Client: Which surface of the target does the binder cover?

Consultant: A mostly helical face of a C_GCAxxG_C_C family protein from Muribaculaceae, where a hydrophobic patch lies among polar and charged side chains. The binder is a nanobody. Structures and binding effects alike are computed, so however plausible, they remain predictions.

Client: Here are the sequences, numbered consecutively without antibody numbering.

Target: MENMKYTLDQRVERARQLRAQGYNCAQCLLLSFDDIIEGDSRLLADISHGFGSGLGASGEICGAVTGSAMVLGLVHKDLPRPELYRHVREAVTAFDNLEGYTDCRDLKKEGGKPCIDLITDAVALLHNRLSAQDA

Starting nanobody: QVQLVESGGGLVQAGDSLRLSCAASGRTDSIFSMGWFRQAPGKERERVASITIALDRIDYADSVKGRFTISRDNAKRTLYLQMNTLKPEDTAVYYCAALQTAKNKYWGQGTQVTVSS

Backbone model:
């Protein structure tokens, strides 16, 4: 886990490339951390696919947030549940503090950021969180 | 512990310009984003402009695009908002905000901008 191979700029660029290939926000978030998460990338893409557009286009929680939770679950798979939940809760709080909302329907309101900017914001928040833990 | 102090507000006429400043002090070495928000009477606080420092990306509210410019002087640890072609609907208290970590969001005291027609 601790040997992150991508710099922040490289990870953000990977997320942009995934988006350009047609992956949704949850897939982009999860797969942009493929240097440190264990698992078959085809399976990871398939599992995360249904989380797009706020859980299958229902407008619920943003896929960039659920994608972050998936990364944290894989990276912290050996932690006790209360500790893993704390990491996830802090990631959700960071996103909410930055964007003002966590649900896809709210984030897409008039004047909201495009999804790629929400994705790259979430990538940067998570990257910086994981880098601080490595230090 | 980040302290934010705004300055540069005032009373101006429509079409005028103003430049707001936000001096940051304390533990500023890991600020993730900074931005300007505003709150008009009877309205919710809204984002005006922000810099996601980690990504070097600037975002503007649609209502201010082309008129306002956000910038940062890293040496002086100061965030600026250049407001051109001001309109009466820009009247609000303007707040500087900084997000340092997931839990550490800081706000300045606010500075009043009043634009008369």
């Amino acid at each position: 886990m601790e040997n992150m191979k991508y710099t922040l700029d490289q990870r953000v660029e990977r997320a942009r490339q995934l988006r350009a290939q047609g992956y949704n926000c949850a897939q982009c978030l999860l797969l942009s951390f493929d240097d440190i998460i264990e698992g078959d990338s085809r399976l990871l893409a398939d599992i995360s696919h249904g989380f797009g557009s706020g859980l299958g286009a229902s407008g619920e929680i943003c896929g960039a947030v659920t994608g972050s939770a998936m990364v944290l679950g894989l990276v912290h798979k050996d932690l006790p549940r209360p500790e893993l939940y704390r990491h996830v809760r802090e990631a959700v709080t960071a996103f909410d503090n930055l964007e003002g909302y966590t649900d896809c329907r709210d984030l897409k309101k008039e004047g909201g950021k495009p999804c790629i900017d929400l994705i790259t914001d979430a990538v940067a928040l998570l990257h910086n969180r994981l880098s601080a833990q490595d230090a | 512990q980040v302290q934010l102090v705004e300055s540069g507000g005032g009373l101006v006429q429509a079409g005028d310009s103003l430049r707001l400043s936000c001096a940051a002090s304390g533990r500023t070495d890991s600020i993730f984003s900074m931005g300007w928000f505003r709150q008009a009477p009877g309205k919710e606080r809204e984002r005006v402009a922000s810099i996601t420092i980690a990504l070097d990306r600037i975002d503007y509210a649609d209502s201010v695009k082309g008129r306002f410019t956000i910038s940062r002087d890293n040496a002086k640890r100061t965030l600026y908002l250049q407001m051109n072609t001001l309109k009466p609907e820009d009247t609000a208290v303007y707040y500087c905000a900084a997000l340092q970590t997931a839990k550490n969001k800081y706000w300045g005291q606010g500075t009043q901008v009043t634009v008369s027609s």

How do they meet?

Consultant: Binder Phe32 in CDR1 and Leu55 in CDR2 cover a patch formed by target Leu98, Thr120, Ala124 and Leu125. CDR2 also supplies salt bridges, while CDR3 lies along target Glu90, Ala94, Asn97 and Leu98. This design is our first reference.

Client: What does S33W/D59Y do?

Consultant: Predicted binding is greatly reduced, with no reliable pose. Binder Ser33 only grazes target Leu98, while Asp59 forms a salt bridge with target Lys113. Tyrosine lacks that charge, and tryptophan may crowd the interface.

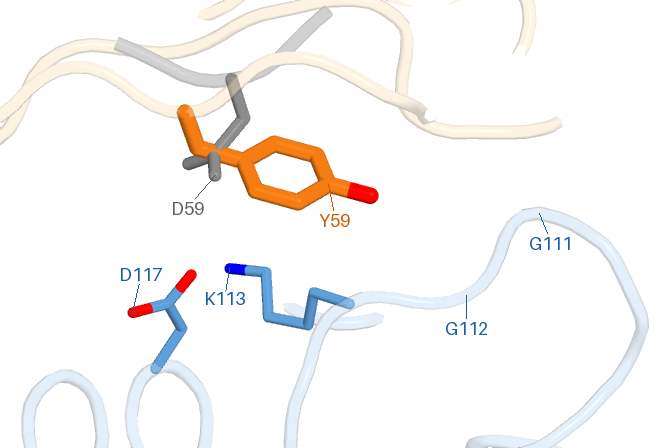
D59Y near target Lys113 and Asp117, with the old side chain gray, the new one orange and target residues blue. Each close-up shows one of several predicted models, with close polar atoms joined by dashes; the text counts only contacts that most of the models share.

Client: And D59T/K105R?

Consultant: It is computed to be highly unfavorable, and the placement becomes uncertain. Arginine preserves the charge of binder Lys105, which hydrogen-bonds to the backbone of target Asn97. Threonine gives up the Lys113 salt bridge, plausibly the greater disturbance.

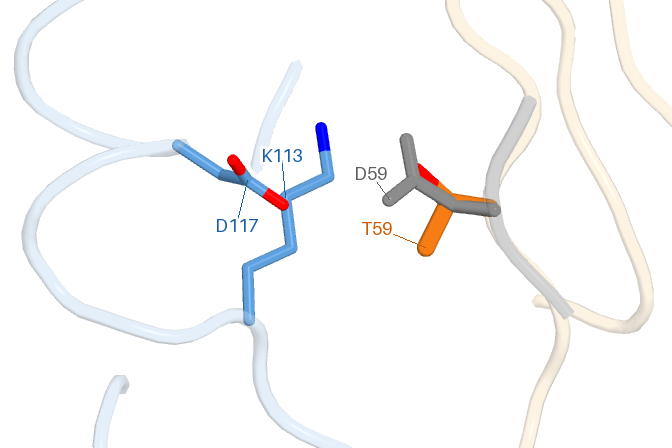
D59T beside target Lys113 and Asp117.

Client: What about K103G/N104A in CDR3?

Consultant: Predicted binding is improved, making this the reference. The salt bridge from binder Lys103 to target Glu90 goes, but the Gly103 backbone hydrogen-bonds to target Asn97, and binder Thr101 now rests against target Asn128. Position 104 has no stable contact either way. Glycine's flexibility may let the loop settle differently.

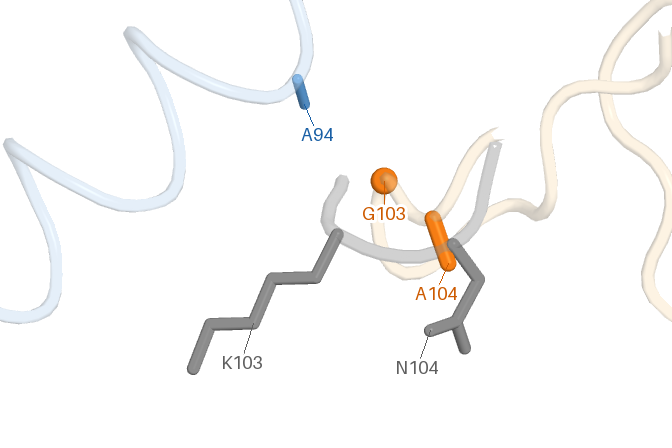
K103G/N104A near target Ala94, with the old binder superimposed on the new pose.

Client: How does L55H/R57H/K105Y fare?

Consultant: Predicted binding is sharply reduced, leaving no dependable pose. In the reference, binder Leu55 sits against target Val12, Thr120 and Ala124, and Arg57 forms salt bridges with target Asp117 and Asp121. Histidine, more polar than leucine and usually neutral, seems a poor replacement for either. Tyr105's share is unclear.

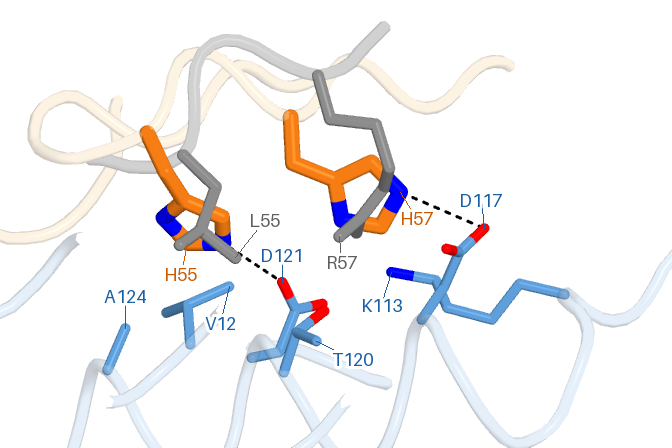
L55H and R57H near target Val12, Asp117, Thr120, Asp121 and Ala124.

Client: What happens with F32I/T101Y?

Consultant: This pair is computed to be very unfavorable, without a settled pose. Isoleucine may not span target Leu98, Ala124 and Leu125 as binder Phe32 does, and tyrosine may be too bulky where Thr101 meets target Asn128.

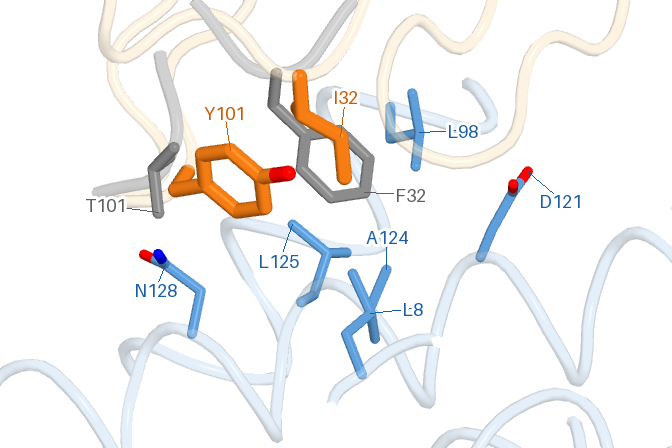
F32I/T101Y around target Leu98, Ala124, Leu125 and Asn128.

Client: And F32R/L55I?

Consultant: Predicted binding is much reduced, and no trustworthy complex emerges. Arginine would bring charge to the nonpolar patch under binder Phe32. Isoleucine stays hydrophobic but branches nearer the backbone, possibly altering the fit against target Thr120 and Ala124.

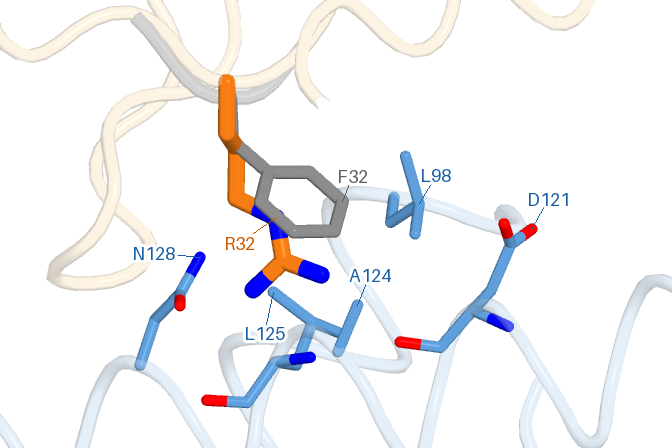
F32R near target Leu98, Ala124 and Leu125, with the variant superimposed on the earlier pose.

Client: What does T52V/A102S give?

Consultant: It is computed to be favorable and becomes the reference. Binder Ala102 merely brushes target Arg129, whereas serine's added hydroxyl accompanies a backbone hydrogen bond with that residue. Like threonine, Val52 only skims target Asp121, now also Lys113. The new bond may help, but neither substitution is isolated.

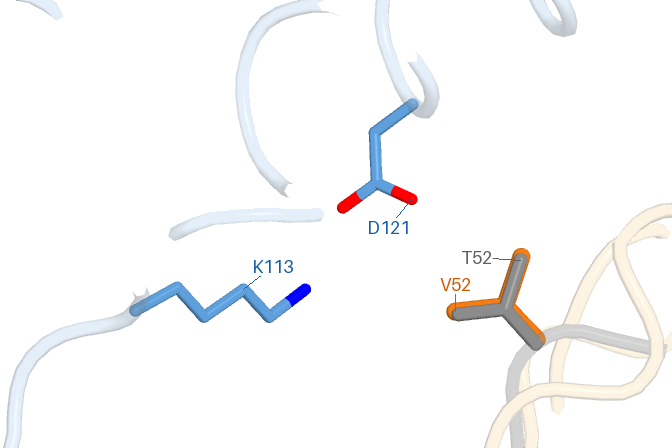
T52V beside target Lys113 and Asp121.

Client: How about D56G/L99I/T101A?

Consultant: Predicted binding is reduced. Binder position 56 has no lasting contact before or after, and Ile99 keeps leucine's contact with target Leu98 while adding Asn97. Ala101 hardly reaches target Asn128, so losing threonine's packing there is a plausible cost.

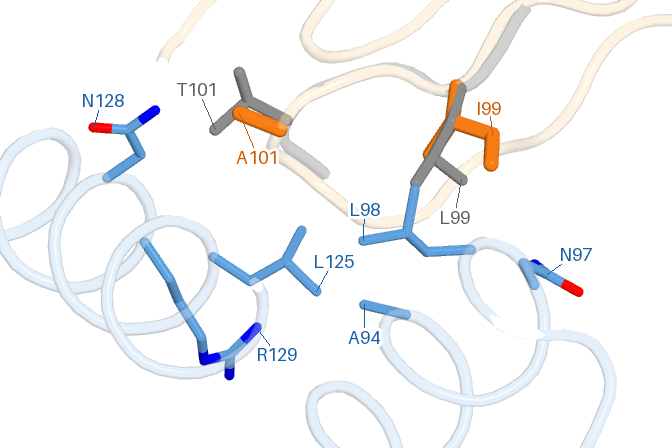
L99I and T101A near target Asn97, Leu98, Leu125 and Asn128.

Client: And F32Y/V52K?

Consultant: The variant is computed to be strongly unfavorable, with no clear placement. Tyrosine could bury a hydroxyl against target Leu98, Ala124 and Leu125. Binder Lys52 might pair with target Asp121, but could also be repelled by target Lys113.

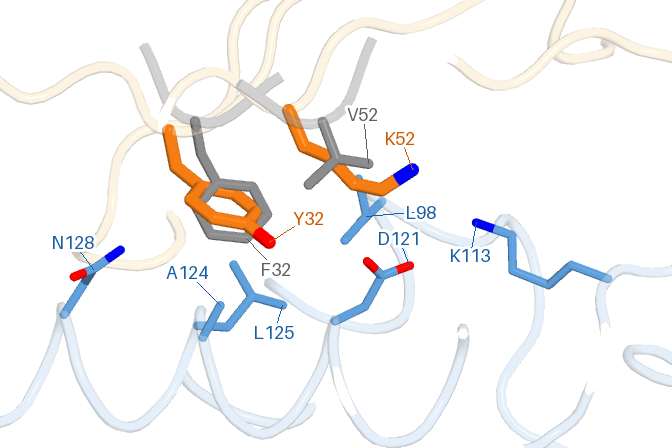
F32Y/V52K near target Leu98, Lys113, Asp121, Ala124 and Leu125.

Client: What comes of D59Q/K105Y?

Consultant: Predicted binding is reduced. Binder Gln59 offers target Lys113 a hydrogen bond in place of the salt bridge, while Tyr105 preserves lysine's contacts with target Asn97. Binder Arg47 gains hydrogen bonds to the backbone of target Asn97 and Leu98, but Arg57 trades one like-charged target neighbor, Lys113, for another, Arg16. The missing salt bridge may outweigh the gains.

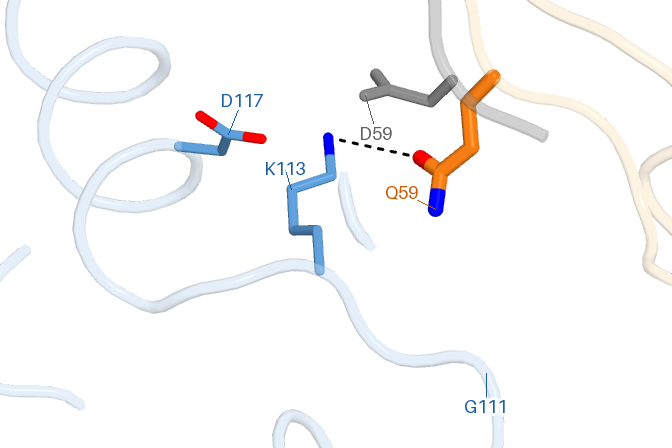
D59Q beside target Gly111, Lys113 and Asp117.

Client: What about L55F/S102A?

Consultant: It is computed to be very unfavorable. Binder Phe55 retains target Thr120 and Ala124 but loses Val12, and Ala102 drops the backbone hydrogen bond with target Arg129. Earlier references also have Ala102, which points suspicion toward the ring's fit.

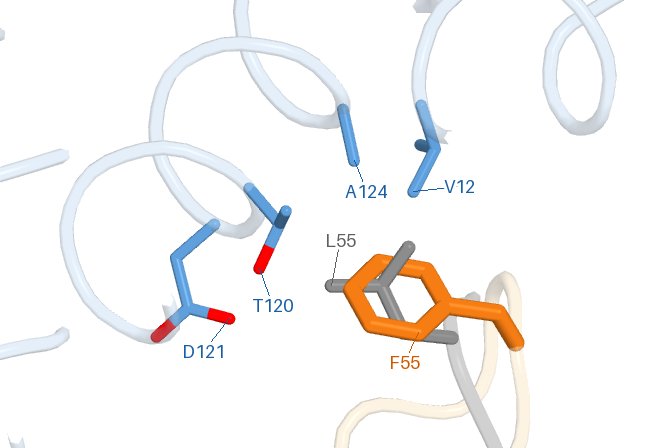
L55F among target Val12, Thr120, Asp121 and Ala124.

Client: And L99Y/S102E?

Consultant: Predicted binding is greatly reduced. Binder Glu102 loses serine's bond with target Arg129 and forms no salt bridge, only skimming it and the like-charged Glu90. Yet Tyr99 adds target Asn97 to its Leu98 contact, and binder Thr101 gains Arg129, so the contacts explain the drop poorly.

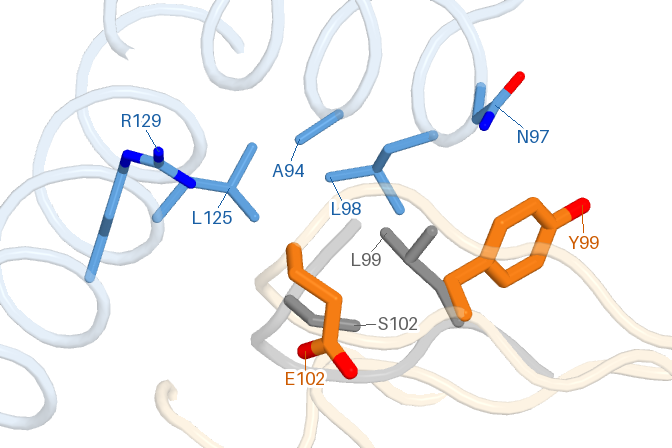
L99Y/S102E near target Asn97, Leu98 and Arg129.

Client: How does L99D/K105G compare?

Consultant: It is computed to be highly unfavorable. Binder Asp99 contacts target Asn97 instead of Leu98, and Gly105 loses lysine's hydrogen bond and packing at Asn97. Although binder Thr101 gains target Leu125, Phe32 leaves Leu98 and Arg57 loses its salt bridge to target Asp117. A charge beside the hydrophobic patch may unsettle the wider interface.

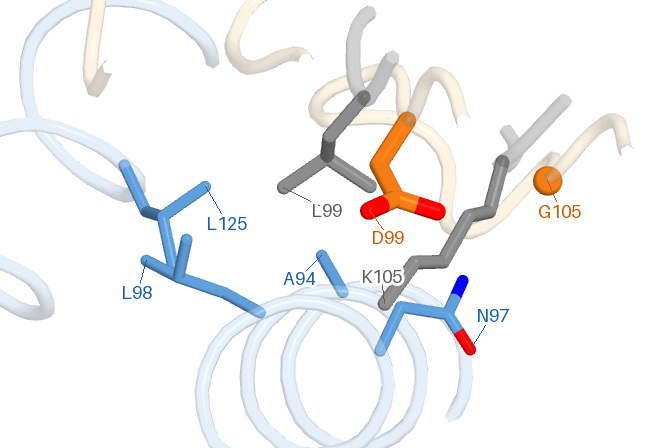
L99D/K105G beside target Asn97 and Leu98.

Client: What happens with L55K/D59E/G103K?

Consultant: Predicted binding is steeply reduced, and the pose is unresolved. Binder Lys55 would put charge near target Val12 and Ala124. Glu59 keeps the charge that pairs with target Lys113 but lengthens its reach, and restoring Lys103 may undo the backbone bond to target Asn97.

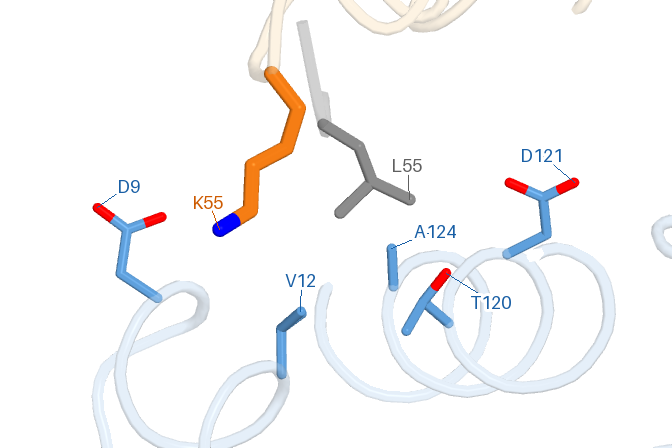
L55K near target Val12, Thr120 and Ala124, with the variant superimposed on the earlier pose.

Client: And L99N/G103S?

Consultant: This too is computed to be very unfavorable, lacking a credible pose. Polar asparagine probably suits target Leu98 less than binder Leu99 does, and serine may restrict the backbone shape with which Gly103 reaches target Asn97.

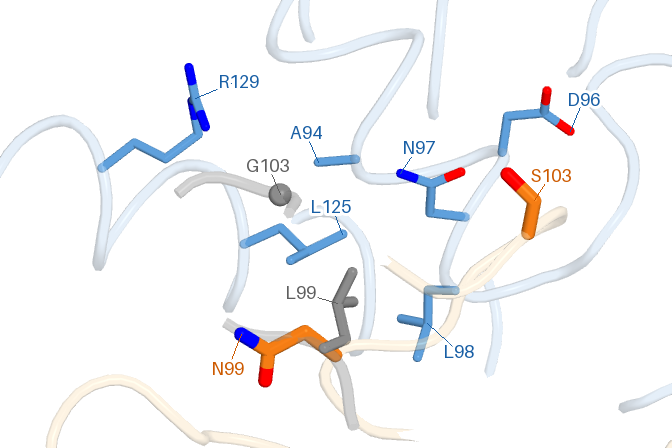
L99N/G103S near target Asn97 and Leu98, with the variant superimposed on the earlier pose.

Client: What does A54S/Q100F/K105M do?

Consultant: Predicted binding is improved, so it becomes the reference. Binder Ala54 only grazes target Asn128, whereas Ser54 hydrogen-bonds to it. Phe100 brushes target Ala94, where glutamine has no stable contact, and Met105 keeps the packing on target Asn97 without lysine's hydrogen bond. Binder Phe32 shifts from target Leu98 to Asn128, Val52 takes up Leu98, and Arg57 gains a hydrogen bond to the backbone of target Asp117. The credit cannot be divided among the three substitutions.

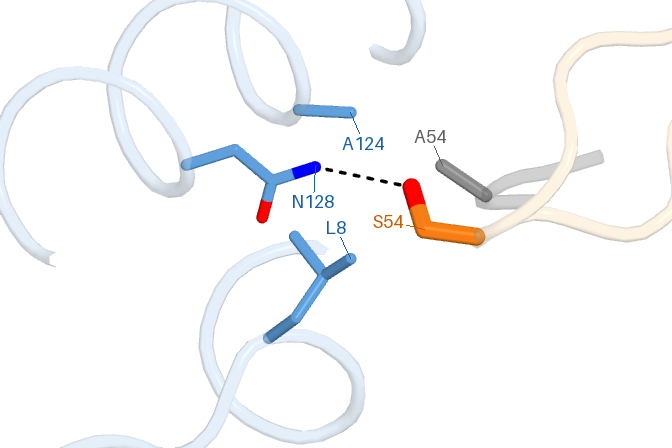
A54S beside target Leu8, Ala124 and Asn128.

Client: Which design is best overall?

Consultant: That one, carrying T52V/A54S/Q100F/A102S/K103G/N104A/K105M. Its predicted binding is greatly improved over the start, and its interface is modelled with confidence.

Final nanobody: QVQLVESGGGLVQAGDSLRLSCAASGRTDSIFSMGWFRQAPGKERERVASIVISLDRIDYADSVKGRFTISRDNAKRTLYLQMNTLKPEDTAVYYCAALFTSGAMYWGQGTQVTVSS

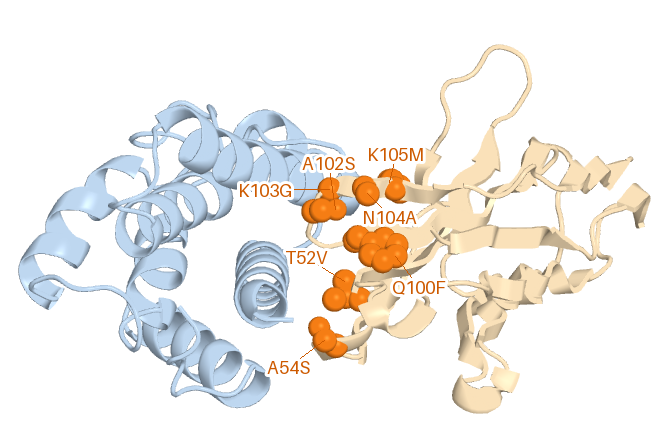
The final complex, target pale blue and binder pale orange, with side chains that differ from the start as orange spheres.

Client: So what does this target want from a binder?

Consultant: The predictions favor hydrophobic cover for target Leu98, Thr120, Ala124 and Leu125, supplied by binder Phe32, Val52, Leu55 and Leu99. Beside it they favor complementary charges: binder Arg57 for target Asp117 and Asp121, and binder Asp59 for target Lys113. Small polar side chains, binder Ser54 and Thr101, suit target Asn128, while flexible Gly103 and the long side chain of Met105 engage target Asn97. Binder Ser102 is retained, though its bond to Arg129 is not evident in the final model.

Since substitutions come in groups, each preference is an inference. The predictions argue against charged or polar replacements at binder positions 32, 55 and 99, reshaping those side chains even with other hydrophobic ones, and removing the charge at 57 or 59.